The target was a bacterial DUF1330 domain-containing protein.

Target sequence: MEAYFIISYDIVDFETFQNYPPAVLGILQQYGGELLVSDTDAVVIEGERKMMHAIIKFPSQEMAMECFNSEEYQAVRAFRVNSTKDNTVIMAKAFNPNA

Starting nanobody, numbered sequentially along the chain: EVQLVESGGGLVQPGGSLTLSCAASGSTSGIAIMAWYRQAPGKKRELVAGITRAGSTTYADSVKGRFTISRDNAKNSVYLQMNSLRAEDTAVYYCAVLRDSSGWRFHWGQGTLVTVSS

All structures and outcomes were computed by a prediction model, and none was confirmed by experiment.

The first candidate changed the nanobody's arginine 53 to tyrosine in CDR2 and arginine 105 to threonine in CDR3. Computed binding stayed about level. Arg53 had formed a salt bridge with target Asp41, which the tyrosine only grazed, while position 105 remained at the fringe of target Gln18. Binder Ala54 also lost a backbone hydrogen bond to target Arg49. These polar contacts seemed dispensable here, and the starting design remained the reference.

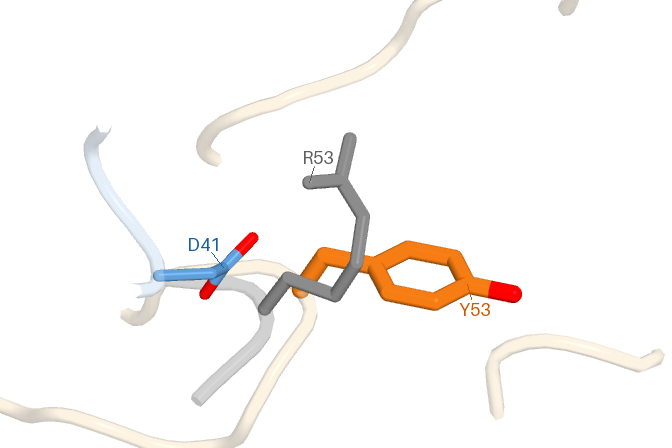
Arginine 53 to tyrosine near target Asp41, with the old side chain gray, the new one orange and the target blue. Each close-up shows one of several predicted models, with close polar atoms joined by dashes; the description keeps to bonds found in a majority of the models.

Threonine 52 to serine and threonine 58 to valine, both in CDR2, raised computed binding. Ser52 made less contact with target Met51 than threonine had, and binder Ile33 now leaned against that methionine. Val58 kept the contact with target Phe14. Exchanging a hydroxyl for a methyl plausibly suited the aromatic ring, although neither substitution was tested alone. This candidate became the reference.

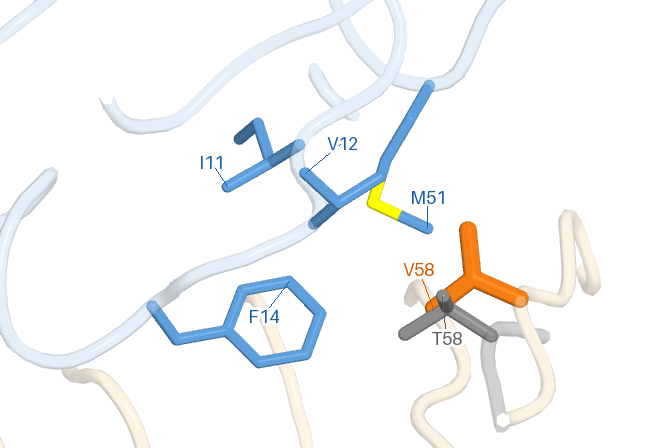
Threonine 58 to valine, with target Ile11, Val12, Phe14 and Met51.

With serine 52 to lysine and arginine 105 to serine, computed binding went down sharply. Ser52 had lightly touched target Thr40 and Met51, and Arg105 had brushed target Gln18. The new complex could not be modelled reliably, but a long, charged lysine may have found too little room at position 52.

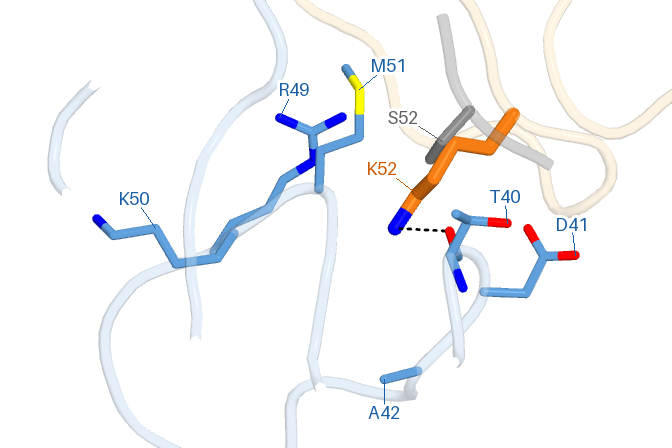
Serine 52 to lysine, with target Thr40, Asp41, Arg49 and Met51.

Glycine 55 to tyrosine in CDR2, paired with phenylalanine 106 to arginine in CDR3, sent computed binding far down. Gly55 had skirted target Arg49, while Phe106 had rested against target Phe14, Glu15 and Gln18. No dependable arrangement emerged. Either the loss of glycine's flexibility or a charge beside target Phe14 could have been responsible.

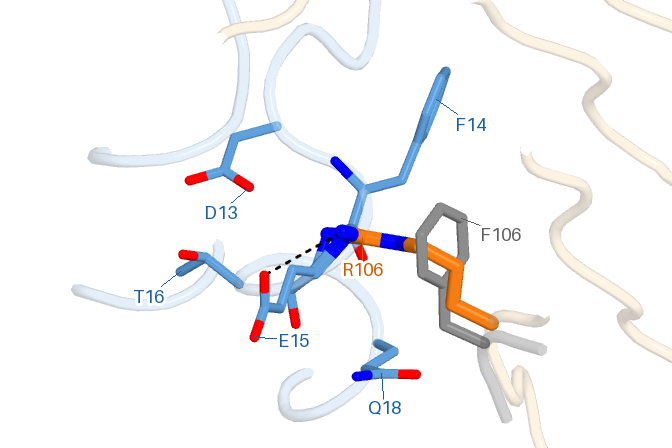
Phenylalanine 106 to arginine, with target Phe14, Glu15 and Gln18.

The next candidate combined glycine 50 to alanine and arginine 53 to leucine in CDR2, and computed binding fell steeply. Gly50 had been just within reach of target Phe14, and Arg53 had lain against target Asp41. The new contacts were uncertain. Since position 53 had accepted tyrosine earlier, crowding by the added methyl at position 50 was a possible cause, though leucine could not be excluded.

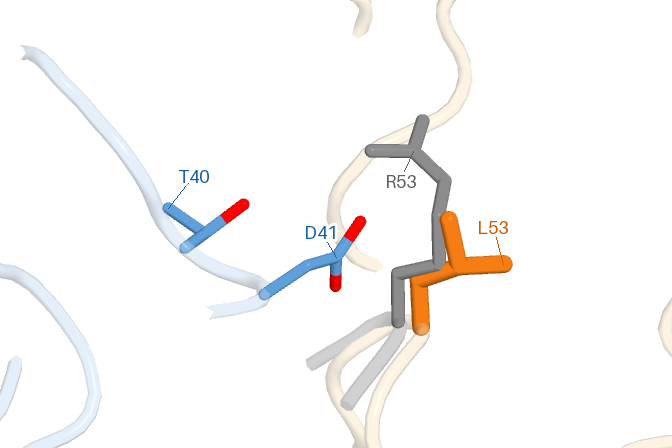
Arginine 53 to leucine, with target Thr40 and Asp41.

In CDR1, alanine 32 to serine and isoleucine 33 to leucine left computed binding essentially unchanged. Ser32 loosened the contact with target Thr40, while Leu33 reached that residue and retained target Phe14 and Met51. Elsewhere, binder Tyr37 gained a hydrogen bond to target Asp13, binder Leu47 left target Phe14, and binder Lys64 approached the like-charged target Lys85. Gains and losses may have cancelled, and the pair was not kept.

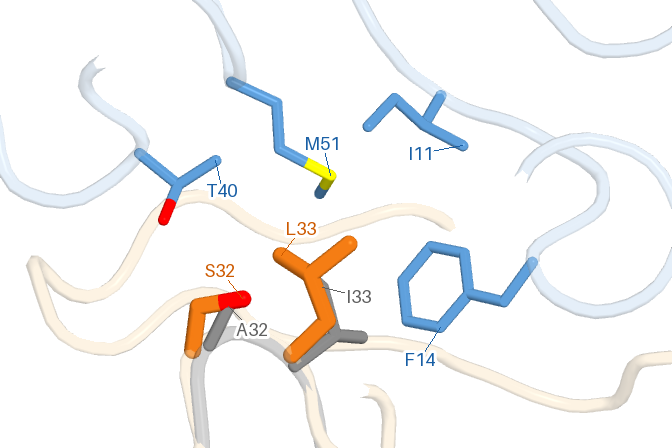
Alanine 32 to serine and isoleucine 33 to leucine, with target Ile11, Phe14, Thr40 and Met51.

Changing tryptophan 104 to threonine and phenylalanine 106 to asparagine in CDR3 lowered computed binding greatly. Trp104 had covered a nonpolar patch formed by target Phe17, Pro21 and Met52, and Phe106 had adjoined target Phe14. The prediction gave no trustworthy placement, but two small polar side chains probably could not replace the surface those rings had supplied.

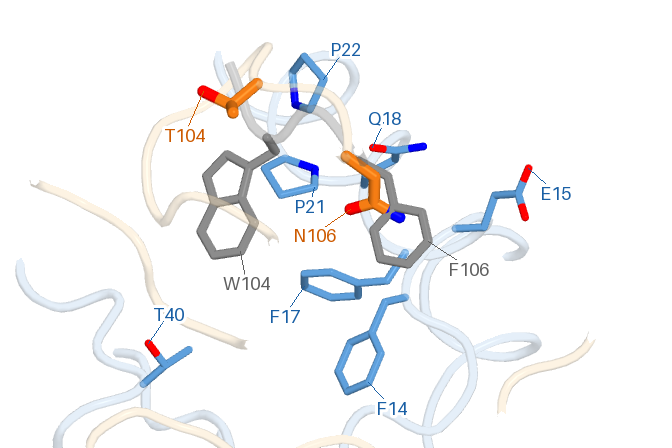
Tryptophan 104 to threonine and phenylalanine 106 to asparagine, with target Phe14, Phe17, Gln18 and Pro21.

Alanine 32 to threonine together with arginine 53 to tyrosine brought a large drop in computed binding. The original residues had contacted target Thr40 and Asp41, respectively, and their replacements could not be located with confidence. Serine 32 and tyrosine 53 had each been tolerated in other combinations, so threonine's branched shape or this particular pairing may have fitted poorly.

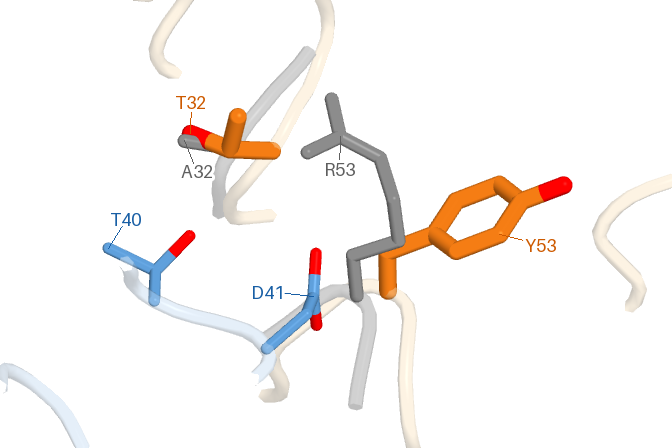
Alanine 32 to threonine and arginine 53 to tyrosine, with target Thr40 and Asp41.

When arginine 53 to asparagine was tried alone, computed binding held about steady. Asn53 preserved the contact with target Asp41 and also met target Thr40, forming a hydrogen bond to it. The extra bond brought no evident benefit, perhaps because such polar groups interact equally well with water. The reference kept its arginine.

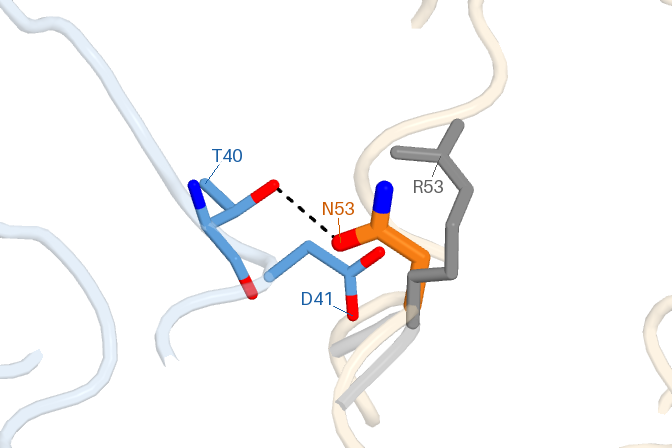
Arginine 53 to asparagine, with target Thr40 and Asp41.

The single substitution serine 52 to tyrosine drove computed binding far down. Serine had made only glancing contact with target Thr40 and Met51, and tyrosine yielded no reliable complex. Together with the lysine candidate, this suggested that position 52 needed to stay small for the surfaces to meet.

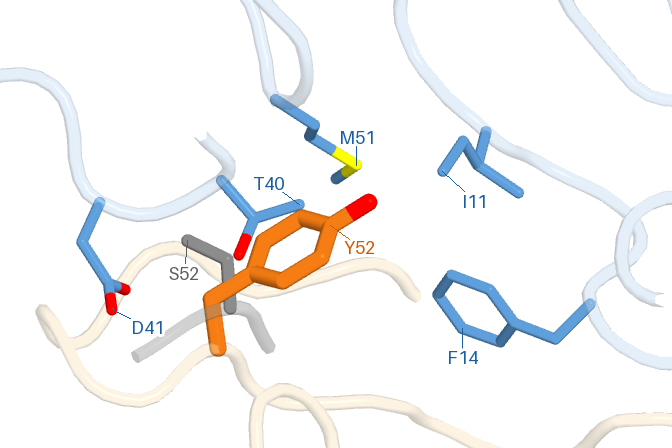
Serine 52 to tyrosine, with target Phe14, Thr40, Asp41 and Met51.

After valine 58 to arginine, computed binding went down. Valine had offered a compact nonpolar surface to target Phe14. Where the arginine lay was unclear, but its length and charge probably suited this site less well than the short, branched shape shared by valine and threonine.

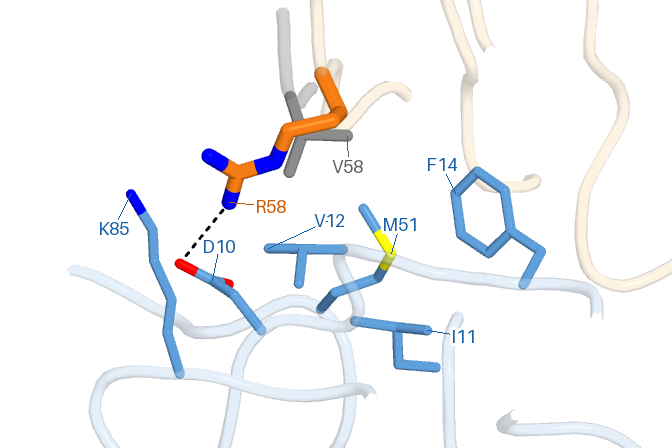
Valine 58 to arginine, with target Val12, Phe14, Met51 and Lys85.

Tryptophan 104 to methionine, combined with phenylalanine 106 to asparagine, reduced computed binding. Met104 touched target Gln18 instead of the Phe17, Pro21 and Met52 patch, and Asn106 found no lasting partner. Binder Leu98 also lost target Gln18, and binder Lys64 came near target Lys85. A flexible nonpolar chain and a small amide apparently could not stand in for the aromatic pair.

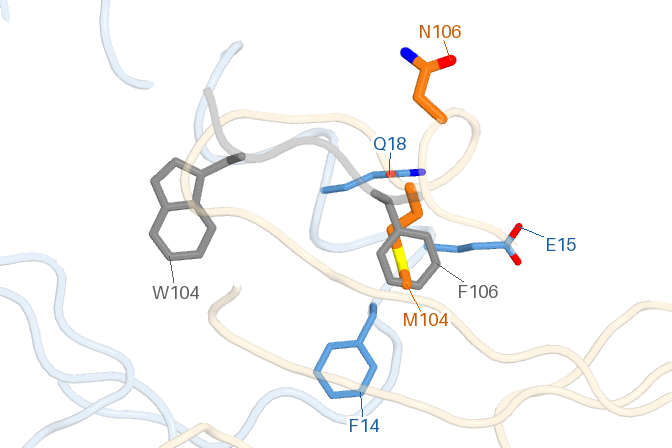
Tryptophan 104 to methionine and phenylalanine 106 to asparagine, with the old binder overlaid on the new pose beside target Phe14, Glu15 and Gln18.

Serine 56 to glycine in CDR2 took computed binding down. Serine had hydrogen-bonded to target Arg49 and rested on target Met51. Although the resulting geometry was uncertain, removing the side chain presumably sacrificed these contacts and may have loosened the loop.

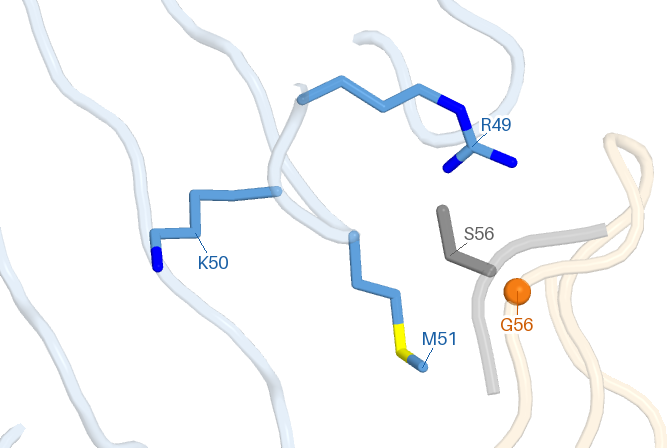
Serine 56 to glycine, with target Arg49, Lys50 and Met51.

With phenylalanine 106 to histidine, computed binding went up. Histidine preserved the contacts with target Phe14 and Glu15 and the backbone hydrogen bond to target Gln18, and added a side-chain hydrogen bond to that glutamine. A ring bearing polar atoms seemed well matched to this partly polar site. Binder Leu98 lost its contact with target Gln18, while binder Ala54 settled against target Arg49 and formed a hydrogen bond between its backbone and that of target Thr40. This candidate became the reference.

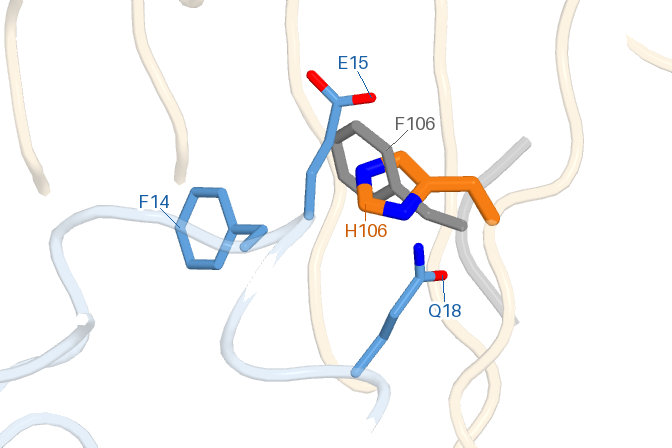
Phenylalanine 106 to histidine, with target Phe14, Glu15 and Gln18.

Threonine 57 to tryptophan in CDR2 and glycine 103 to asparagine in CDR3 lowered computed binding. Position 57 traded a faint contact with target Met51 for a firmer one with target Arg49, and position 103 lost its light touch on target Gln18 and Pro22. Binder Ala54 and Ser56 gave up hydrogen bonds to target Thr40 and Arg49 for others to target Asp41 and Lys50, and binder Val58 reached target Met51. The bulky ring may have pushed CDR2 into a less favorable arrangement, though Asn103 could also have contributed.

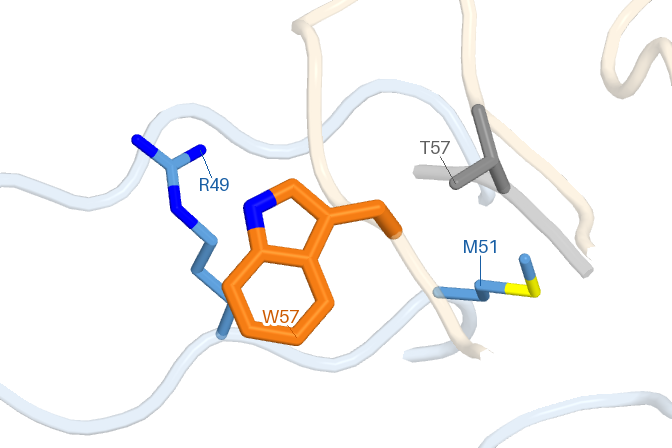
Threonine 57 to tryptophan, with target Arg49 and Met51.

For arginine 53 to lysine with alanine 54 to arginine, computed binding fell a long way. Lys53 still contacted target Asp41, but the salt bridge passed to Arg54, which also reached target Val43 and lost the backbone bond to target Thr40. In the binder's framework, Arg45 lost its salt bridge to target Glu15, Tyr37 left that glutamate to bond with the target backbone, and Leu47 moved from target Phe14 to Val12. The local gains apparently came with a costly shift across the interface.

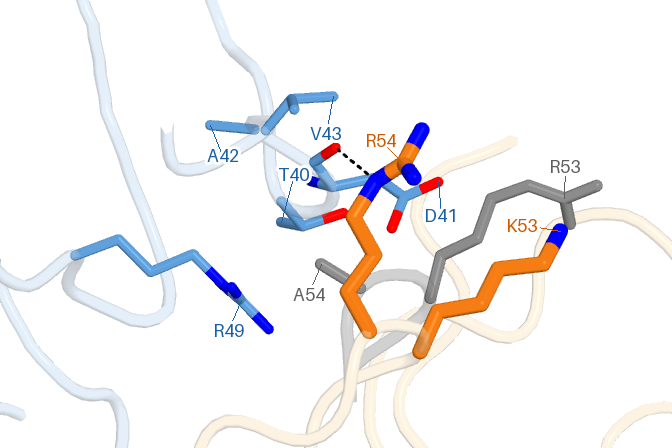
Arginine 53 to lysine and alanine 54 to arginine, with target Thr40, Asp41, Val43 and Arg49.

Alanine 35 to threonine in CDR1 and serine 56 to aspartate in CDR2 moved computed binding up. Thr35 stayed against target Phe14. Asp56 maintained the contact with target Met51 and replaced serine's hydrogen bond to target Arg49 with a salt bridge. Charge pairing was a plausible explanation, but a closer fit by Thr35 could have shared in the gain. Both substitutions were kept.

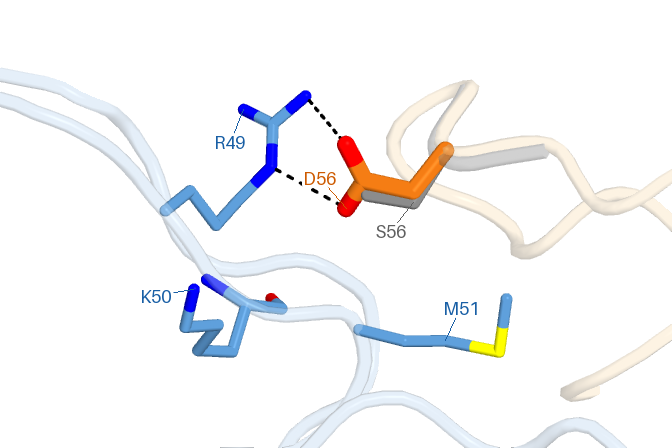
Serine 56 to aspartate, with target Arg49, Lys50 and Met51.

This candidate was the best overall. It carried Thr35, Ser52, Asp56, Val58 and His106, its interface was predicted with confidence, and its computed binding stood far above that of the start.

Final sequence: EVQLVESGGGLVQPGGSLTLSCAASGSTSGIAIMTWYRQAPGKKRELVAGISRAGDTVYADSVKGRFTISRDNAKNSVYLQMNSLRAEDTAVYYCAVLRDSSGWRHHWGQGTLVTVSS

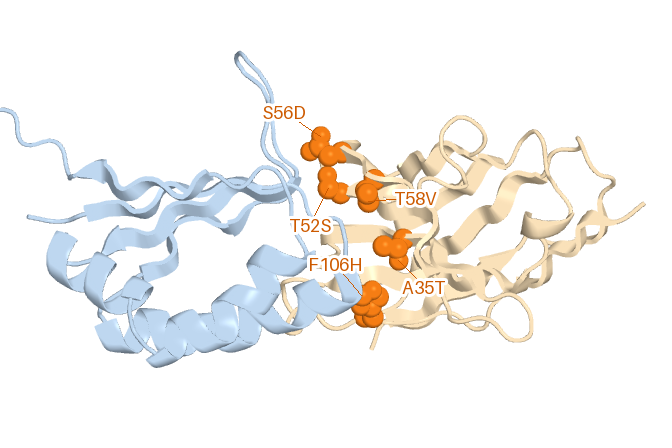
The whole final complex, with the target pale blue, the binder pale orange and the side chains that differ from the start as orange spheres.

Taken together, the predictions favored a binder that surrounded target Phe14 with mostly nonpolar side chains, here Ile33, Thr35, Leu47, Val58 and Leu98. In CDR3 they favored a large aromatic residue at 104 over target Phe17, Pro21 and Met52, and a ring at 106 able to hydrogen-bond to target Gln18. In CDR2 the preferred combination had small residues at 52 and 54 and an acidic residue at 56 facing target Arg49. Position 53, beside target Asp41, was more accommodating and accepted asparagine, while framework Tyr37 and Arg45 held target Glu15.

The predictions disfavored bulk at 52, arginine at 58, removal of the side chain at 56 and loss of both rings at 104 and 106. Candidates that enlarged Ala54 or Thr57, or replaced Gly50, Gly55 or Gly103, also had lower computed binding, although each of those substitutions was tested only alongside another.